# How a Nanobody Recognizes a Helix-Turn-Helix Protein

The surface that the binder covers on this target is a mixed one, made of helix faces and the loops beside them. Greasy side chains lie close to both acidic and basic ones, so a binder loop meets very different chemistry within a short distance. The target is a helix-turn-helix protein from *Paraburkholderia megapolitana*, and the sequence used may be one domain of it. Helix-turn-helix folds are best known for binding DNA.

Target sequence: MSYQELISKALKGRSVNSVAKILGIPQPSLDRYVKGTQIPNYDVAFRMAEEAGVPPGEAFKMLADEAKRRKEEGQKPSFSRCSK

The binder is a nanobody, a single antibody domain that reaches its target mainly through three loops, CDR1, CDR2 and CDR3.

Starting binder sequence: DVQLVESGGGLVQAGGSLRVSCAASGRSISDYNTGWFRQAPGKEREFVAAIGWLTLRTYYADSVKGRFTISRDSAKNTVYLQMNSLKPEDTAVYYCAAYERGPSSILTIEGYYTYWGQGTQVTVSS

Co-folded model of the target and the binder:
């Protein structure tokens, strides 16, 4: 199961606003997790796994794999310097 | 299948405390969202408290917040409801209920709970 599948199962087609309330996190945070610009911390990830019915071992593996993949991508510059 | 048995109910004076227990057998309680519901005579059964299967996040009805605490001891396969500052209005049969791994968004809705105990009577005298 991929990170994207975890997110999809936690959302179940509901709005980001409504699921953010269910998870007890700010809507902008969940929006970043859905868009994939940020990985949730372990606490939020477990709330997502619970909502999705995903075993904790699978959730941990998915997050670890996704974090490793993004660390390799993040070694490329993602921001330009705007001013000095 | 999981079997649930409540215990610890009884008579207590207003302002007092009581702890009820829900012992699970057949399956590990750690695979279930677990909740407490109560039914007073002549009233519909209502949500009291629940605990999430994975995160152990707790959820409470407004009427019991700050007075009741739900907890789980997976080693004993048991869920507890600690009831403090009891009021006569808390008099009811308390039911333990559970449903398998799944959304926390339905924890307050009795119709989604698939396993139920027989209930334990809690009576709060004035």
């Amino acid at each position: 199961m991929s990170y994207q599948e975890l997110i999809s199962k936690a959302l179940k087609g509901r709005s980001v606003n409504s699921v953010a309330k269910i998870l007890g996190i700010p809507q902008p945070s969940l929006d970043r997790y859905v868009k994939g610009t940020q990985i949730p911390n372990y606490d939020v990830a477990f709330r997502m796994a619970e909502e999705a019915g995903v075993p904790p071992g699978e959730a941990f593996k998915m997050l670890a794999d996704e974090a490793k993949r993004r660390k390799e991508e993040g070694q490329k510059p993602s921001f330009s310097r705007c001013s000095k | 299948d999981v079997q649930l048995v409540e215990s610890g109910g009884g008579l207590v004076q207003a302002g007092g405390s009581l702890r009820v227990s829900c012992a699970a057998s057949g399956r590990s309680i750690s695979d279930y969202n677990t909740g407490w519901f109560r039914q007073a005579p002549g009233k519909e059964r209502e949500f009291v408290a629940a605990i999430g299967w994975l995160t152990l996040r707790t959820y409470y009805a407004d009427s019991v917040k700050g007075r009741f605490t739900i907890s789980r001891d997976s080693a004993k396969n048991t869920v507890y409801l600690q009831m403090n500052s009891l009021k006569p209005e808390d008099t009811a049969v308390y039911y333990c209920a559970a449903y398998e791994r799944g959304p926390s968004s339905i924890l307050t809705i009795e119709g989604y709970y698939t396993y139920w105990g027989q209930g334990t009577q809690v009576t709060v005298s004035s």

Residues are numbered sequentially along each chain as shown, not by an antibody scheme. On the target, the helices contribute Ile22, Leu23, Phe46, Arg47, Ala49, Glu50, Glu51 and Pro56 to the surface, and the loops contribute Lys12, Arg14, Gly24, Gly53, Val54 and Pro55.

The structures are computed models, and the effect of each mutation is inferred from how a structure prediction model rates the interface; nothing here was measured. Each trial changes the incumbent, the best design so far, and a mutation is carried forward only if the result is predicted to bind better. For the starting design, the model finds no reliable placement on the target.

## Trial 1: Trp53 to Arg

The mutation replaces Trp53, in the binder's CDR2, with Arg. It is predicted to weaken binding, and the starting design remains the incumbent. A large aromatic side chain gives way to a long, positively charged one. Neither version is placed reliably, so there are no dependable contacts to compare, and the cause of the loss stays open.

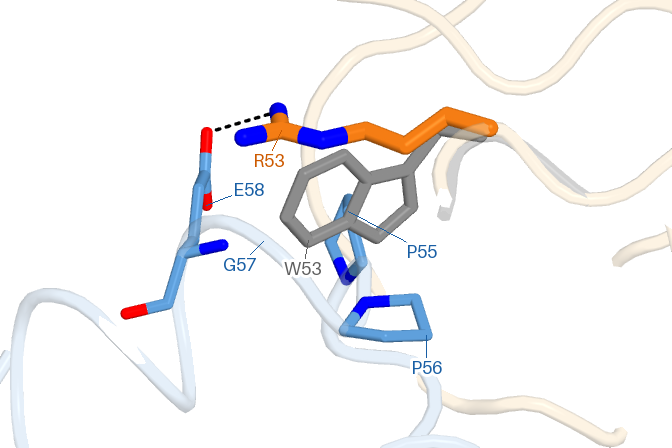
Trp53 to Arg, with the old side chain in gray, the new one in orange and the target's Pro55, Pro56, Gly57 and Glu58 in blue; the old binder is laid onto the new pose. Here and below, any dashes link polar atoms that lie close in one sampled model; the text goes by what most predictions agree on, which may be fewer bonds.

## Trial 2: Leu54 to Ile

The mutation replaces Leu54, the next CDR2 residue, with Ile. Predicted affinity is higher, and the new design becomes the incumbent. The binder now has a trusted pose, in which Ile54 sits against the target's Phe46, Ala49, Glu50 and Pro56 while its backbone hydrogen-bonds to Glu50. Leu and Ile are equally greasy and equal in size, so the difference probably lies in shape: Ile branches closer to the backbone. With no reliable earlier pose, that remains a tentative reading.

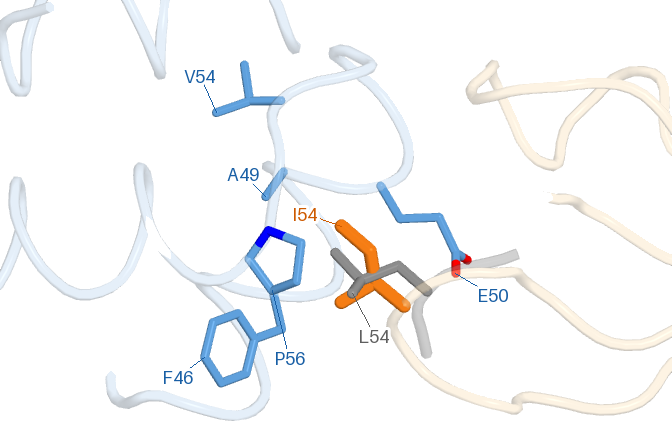
Leu54 to Ile, with the target's Phe46, Ala49, Glu50, Val54 and Pro56.

## Trial 3: Ile54 to Phe

The mutation replaces Ile54 with Phe. It is predicted to weaken binding by a large margin, so Ile54 stays. In the incumbent, Ile54 nestles among the target's Phe46, Ala49, Glu50 and Pro56. With Phe the model no longer settles on a pose, and those contacts cannot be counted on. Phe is also greasy, so a lack of greasiness is not the problem; its greater bulk is the likelier one.

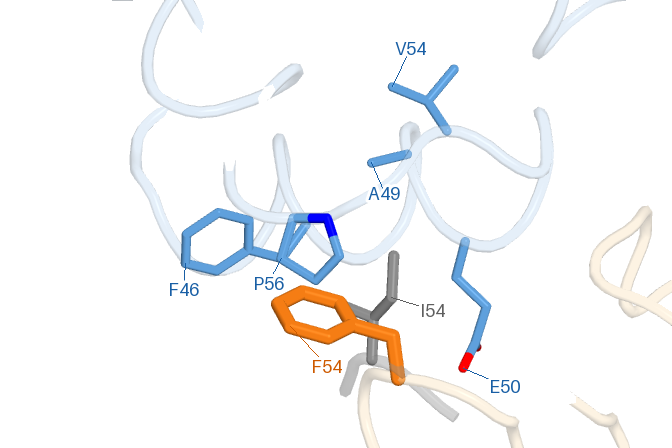
Ile54 to Phe, with the target's Phe46, Ala49, Glu50, Val54 and Pro56.

## Trial 4: Gly52 to Leu

The mutation replaces Gly52, in CDR2, with Leu. Predicted affinity is essentially unchanged, and the incumbent keeps Gly52. Gly has no side chain and makes only marginal contact with the target's Glu50. Leu52 lies more fully against Glu50, and the binder's Arg101, in CDR3, gains contact with the target's Gly53. The extra contact brings no predicted benefit, perhaps because a greasy side chain gains little from a charged neighbor.

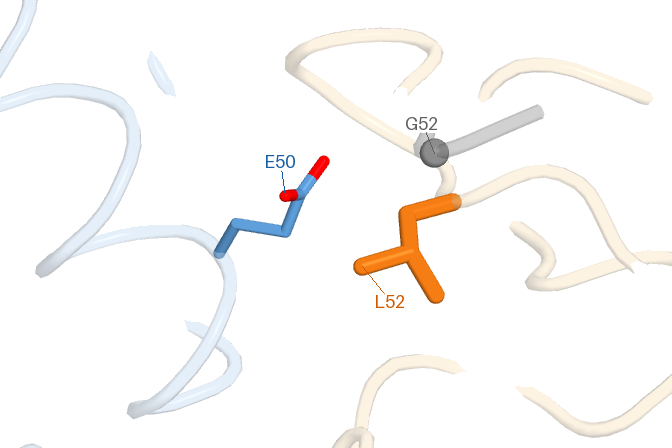
Gly52 to Leu, with the target's Glu50.

## Trial 5: Ile54 to Ser

The mutation replaces Ile54 with Ser. It is predicted to weaken binding, and Ile54 is retained. The greasy side chain that touches the target's Phe46, Ala49, Glu50 and Pro56 is exchanged for a small polar one, and the model loses its reliable pose. Ser probably offers too little nonpolar surface to replace what Ile provides here.

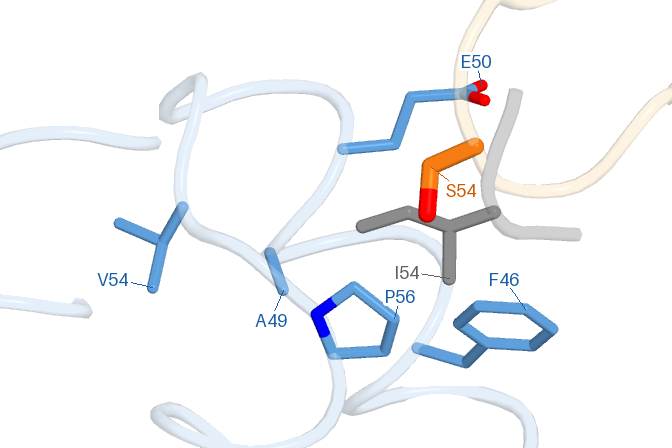
Ile54 to Ser, with the target's Phe46, Ala49, Glu50, Val54 and Pro56.

## Trial 6: Trp53 to Asn

The mutation replaces Trp53 with Asn. Predicted affinity is much lower, and the incumbent stands. Trp53 now has a defined role: it spreads over the target's Glu50, Gly53, Val54, Pro55 and Pro56, and its backbone hydrogen-bonds to Glu50. The Asn variant has no dependable pose. Asn is small and polar, so it likely cannot cover the same largely nonpolar stretch.

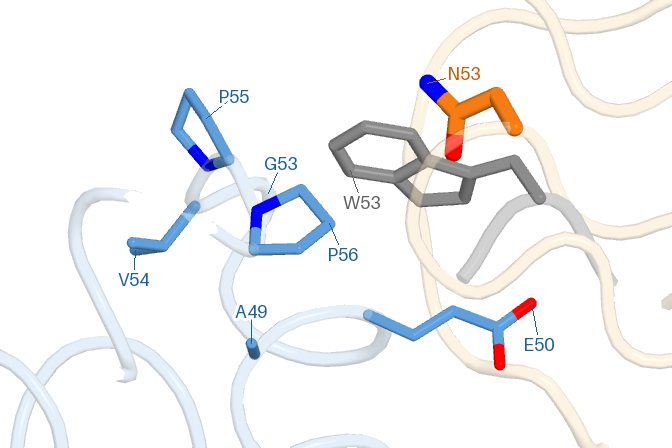
Trp53 to Asn, with the target's Ala49, Glu50, Gly53, Val54, Pro55 and Pro56.

## Trial 7: Gly52 to Asp

The mutation replaces Gly52 with Asp. It is predicted to weaken binding greatly, and Gly52 stays. This position lies at the edge of the target's Glu50, which Gly only grazes. Asp puts a negative charge near another negative charge, and repulsion between them is a reasonable explanation. The variant has no trusted pose in which to check it.

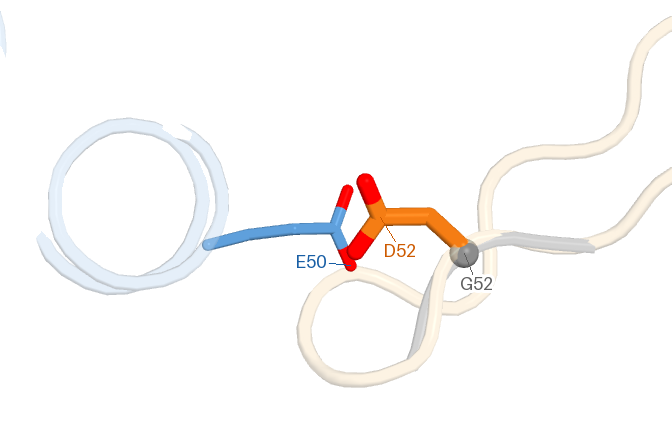
Gly52 to Asp, with the target's Glu50; the variant is laid onto the earlier design's pose.

## Trial 8: Ser104 to His and Ser105 to Arg

Two CDR3 mutations are made together: Ser104 to His and Ser105 to Arg. The pair is predicted to weaken binding, and neither is carried forward. In the incumbent, Ser104 hydrogen-bonds to the target's Glu51 through both its backbone and its side chain, while Ser105 makes slight contact with Arg14 and Glu51. The double variant has no reliable pose. Arg105 would bring a positive charge near the target's Arg14, which may contribute, but the trial cannot divide the loss between the two mutations.

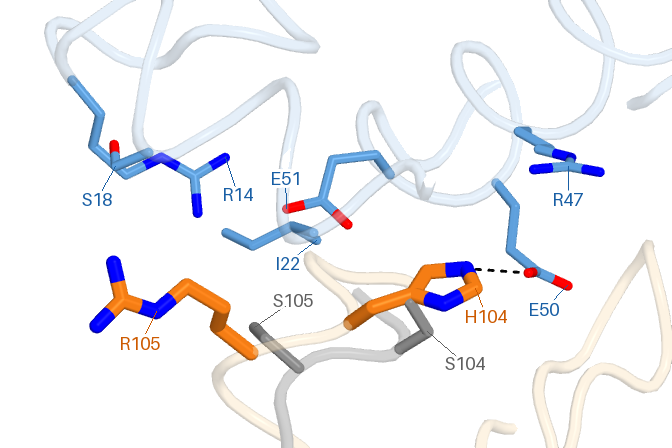
Ser104 to His and Ser105 to Arg, with the target's Arg14, Ser18, Ile22, Arg47, Glu50 and Glu51.

## Trial 9: Trp53 to Arg

The mutation replaces Trp53 with Arg, this time in a binder that carries Ile54. Predicted affinity falls sharply, and Trp53 remains. Arg might be expected to suit the target's Glu50, its opposite in charge. Yet Trp53 also covers Gly53, Val54, Pro55 and Pro56, and the Arg variant gives no dependable pose. The likely cost is the loss of that broad aromatic surface.

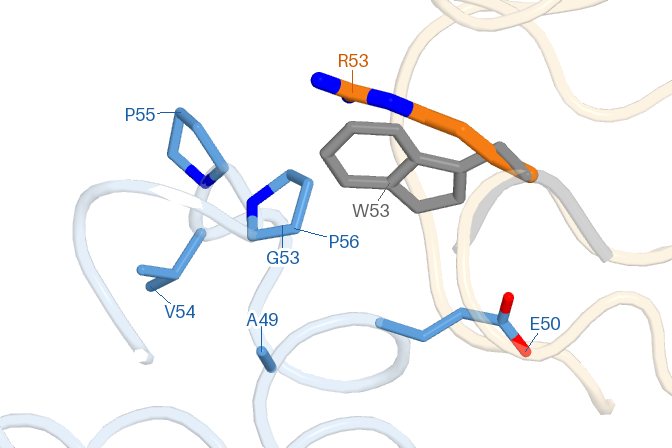
Trp53 to Arg, with the target's Ala49, Glu50, Gly53, Val54, Pro55 and Pro56; the variant is laid onto the earlier design's pose.

## Trial 10: Gly52 to Tyr

The mutation replaces Gly52 with Tyr. It is predicted to weaken binding by a wide margin, and the incumbent is unchanged. Gly52 barely meets the target's Glu50, and with Tyr the pose becomes unreliable. Since Leu is tolerated here, added size alone is not ruled out, but Tyr is larger still and may be too bulky for the space.

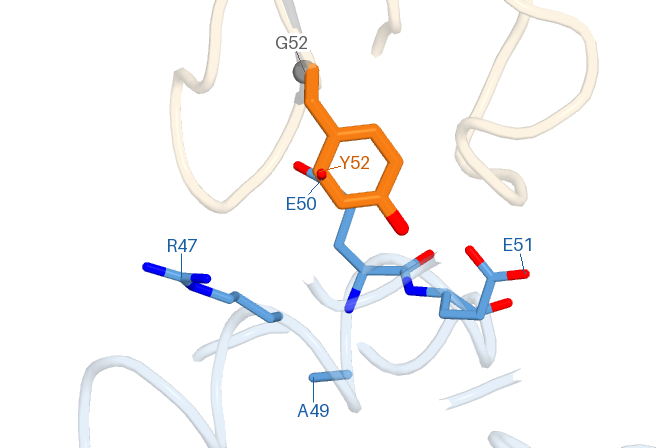
Gly52 to Tyr, with the target's Arg47, Ala49, Glu50 and Glu51; the variant is laid onto the earlier design's pose.

## Trial 11: Asn33 to Gly

The mutation replaces Asn33, in CDR1, with Gly. It is predicted to strengthen binding by a large margin, and the variant becomes the incumbent. Neither Asn33 nor Gly33 has a lasting contact with the target. The changes appear elsewhere: the binder's Thr55 now meets the target's Phe46, and the binder's Arg101 meets Pro55. The effect is therefore probably indirect, but these two contacts do not fully account for its size.

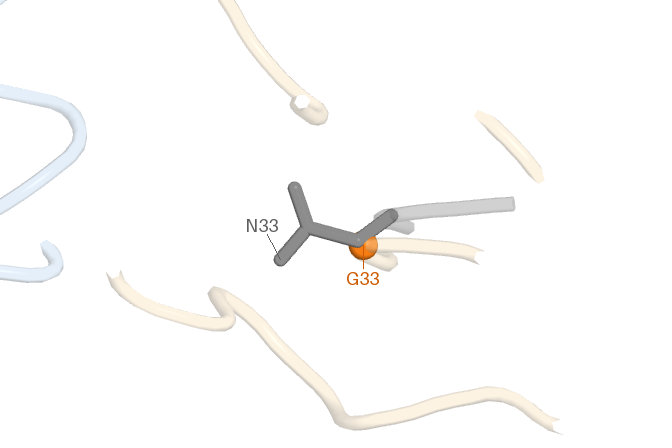
Asn33 to Gly, with no target residue close enough to be drawn.

## Trial 12: Ser104 to Tyr and Ile106 to Ala

Two CDR3 mutations are made together: Ser104 to Tyr and Ile106 to Ala. Predicted affinity is higher, and both are carried forward. Tyr104 keeps the backbone hydrogen bond to the target's Glu51 but not the side-chain one that Ser104 made. Position 106 has no steady contact before or after, and the binder's Trp53 loses its contact with Pro55. The listed contacts thus shrink while the prediction improves, so they do not explain the gain, nor show which mutation is responsible.

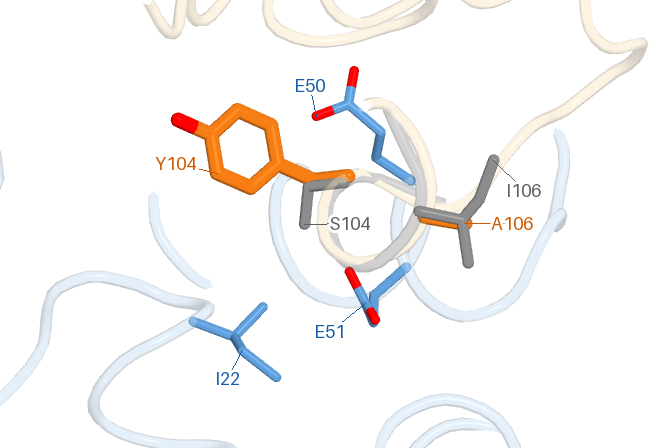
Ser104 to Tyr and Ile106 to Ala, with the target's Ile22, Glu50 and Glu51.

## Trial 13: Tyr104 to Gln and Ser105 to Val

Two neighboring CDR3 mutations are made together: Tyr104 to Gln and Ser105 to Val. The pair is predicted to weaken binding severely, and both are dropped. In the incumbent, Tyr104 holds Glu51 through its backbone. Ser105 hydrogen-bonds to the target's Arg14 and Glu51, adds a backbone hydrogen bond to Glu51, and touches Ile22. The variant has no trusted pose. Val's side chain cannot hydrogen-bond, which may matter, though the share due to Gln104 is unknown.

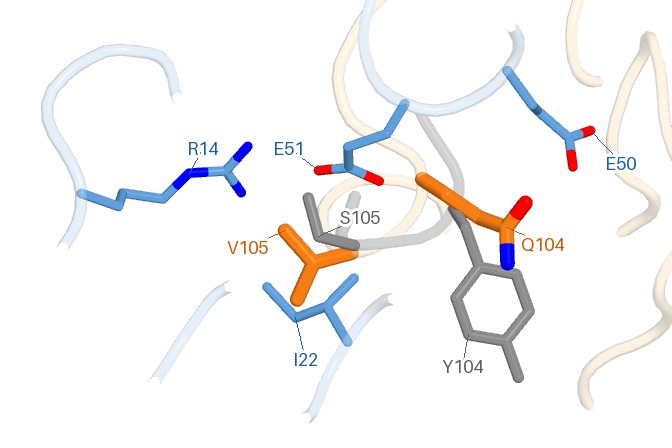
Tyr104 to Gln and Ser105 to Val, with the target's Arg14, Ile22, Glu50 and Glu51.

## Trial 14: Pro103 to Val

The mutation replaces Pro103, in CDR3, with Val. Predicted affinity is far lower, and Pro103 stays. Pro103 rests against the target's Glu51, a contact that cannot be relied on once the variant loses its pose. Both residues are nonpolar, so polarity is an unlikely cause. Pro's ring stiffens the backbone, and losing that restraint may unsettle the loop.

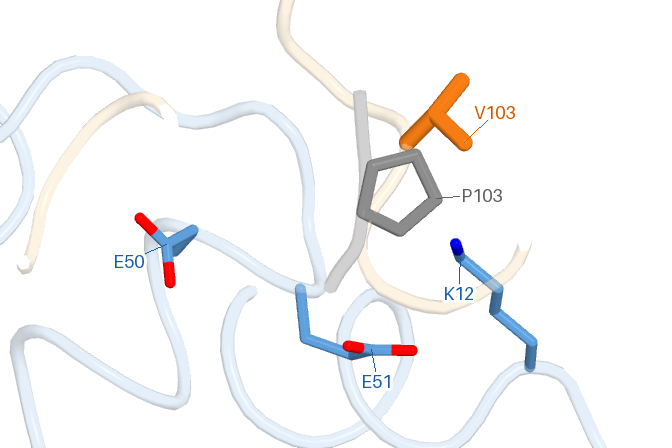
Pro103 to Val, with the target's Lys12, Glu50 and Glu51; the variant is laid onto the earlier design's pose.

## Trial 15: Arg57 to Glu

The mutation replaces Arg57, late in CDR2, with Glu. It is predicted to weaken binding greatly, and Arg57 is kept. The Arg57 side chain hydrogen-bonds to the backbone of the target's Ile22 and lies along Arg47, despite their like charges. Glu would replace that repulsion with attraction, yet no reliable pose results. Losing Arg57's own contacts probably costs more than easing the charge clash gains.

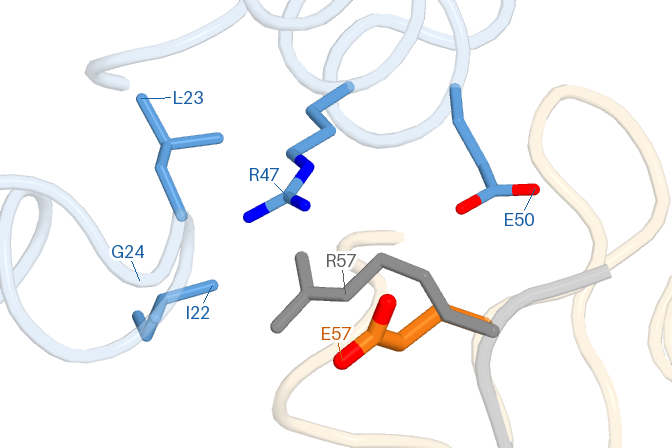
Arg57 to Glu, with the target's Ile22, Leu23, Gly24, Arg47 and Glu50; the variant is laid onto the earlier design's pose.

## Trial 16: Thr55 to Ser

The mutation replaces Thr55, in CDR2, with Ser. It is predicted to weaken binding, and Thr55 remains. Here the pose survives and the comparison is clean. Both residues hydrogen-bond to the target's Glu50 through backbone and side chain, but Ser55 loses the contacts that Thr55 makes with Phe46, Arg47 and Glu50. Ser lacks Thr's methyl group, and that small loss of packing likely explains the result.

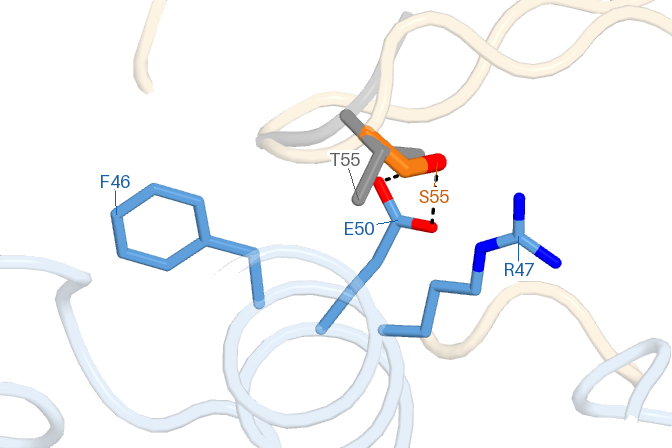
Thr55 to Ser, with the target's Phe46, Arg47 and Glu50.

## Trial 17: Arg57 to Ser

The mutation replaces Arg57 with Ser. Predicted affinity drops heavily, and the incumbent holds. Ser removes the positive charge near the target's Arg47, but it is also much shorter than Arg. It probably cannot reach as far toward the Ile22 backbone or cover Arg47 as Arg57 does, and the model finds no dependable pose.

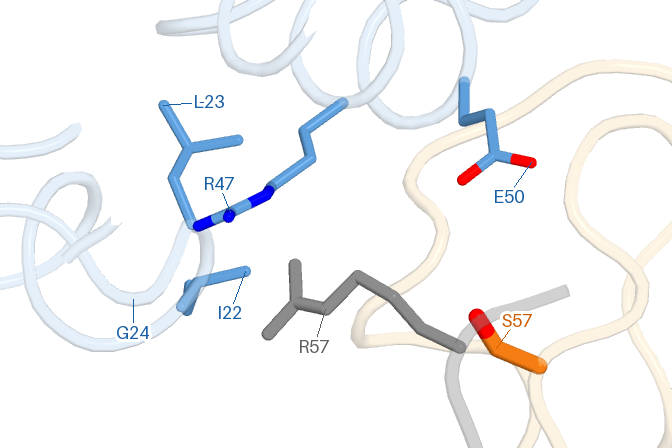
Arg57 to Ser, with the target's Ile22, Leu23, Gly24, Arg47 and Glu50.

## Trial 18: Trp53 to Arg

The mutation replaces Trp53 with Arg, now beside Gly33, Tyr104 and Ala106. It is predicted to weaken binding by a large margin, and Trp53 stays. In this incumbent, Trp53 covers the target's Glu50, Gly53, Val54 and Pro56 and keeps its backbone hydrogen bond to Glu50. The Arg variant again lacks a reliable pose, consistent with a need for broad aromatic surface.

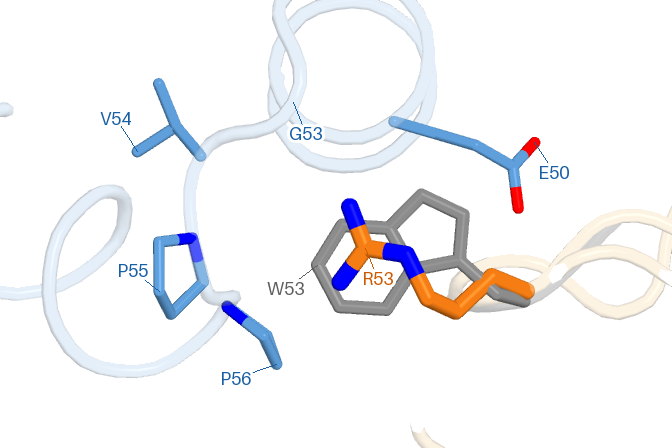
Trp53 to Arg, with the target's Glu50, Gly53, Val54, Pro55 and Pro56; the variant is laid onto the earlier design's pose.

## The Best Design

The best design is the incumbent from Trial 12. It differs from the starting binder by Asn33 to Gly, Leu54 to Ile, Ser104 to Tyr and Ile106 to Ala. Its predicted affinity is far higher than the start's, and its modelled pose is a confident one.

Final binder sequence: DVQLVESGGGLVQAGGSLRVSCAASGRSISDYGTGWFRQAPGKEREFVAAIGWITLRTYYADSVKGRFTISRDSAKNTVYLQMNSLKPEDTAVYYCAAYERGPYSALTIEGYYTYWGQGTQVTVSS

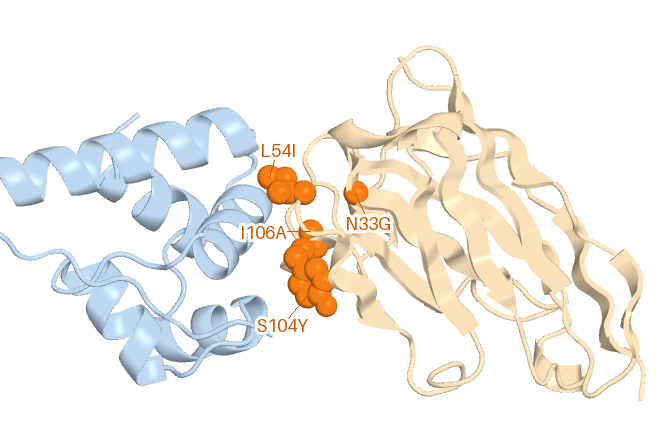
The whole final complex, with the target in pale blue, the binder in pale orange and the side chains that differ from the start as orange spheres.

## What This Target Wants from a Binder

The predictions favor a CDR2 that carries much of the interface. Position 53 wants a broad aromatic: Trp covers Glu50 and the Gly53 to Pro56 stretch, while Asn and Arg both fail to replace it. Position 54 wants a compact, branched, greasy residue. Ile is preferred to Leu, to bulkier Phe and to small, polar Ser. Position 55 wants Thr, which pairs hydrogen bonds to Glu50 with packing that Ser lacks. Position 57 wants Arg, for its reach to the Ile22 backbone and along Arg47; neither Glu nor Ser substitutes.

Position 52 is best left small. Leu is neutral there, but Tyr and Asp are strongly disfavored, and an acid beside Glu50 is a sensible thing to avoid.

In CDR3, the predictions favor Pro103 over Val against Glu51. Ser105 appears useful for its hydrogen bonds to Arg14 and Glu51, but it was changed only together with position 104, so its own weight is uncertain. Tyr104 and Ala106 are favored as a pair, with the credit undivided. Gly33 matters without touching the target, a reminder that a residue outside the interface can still shape the prediction.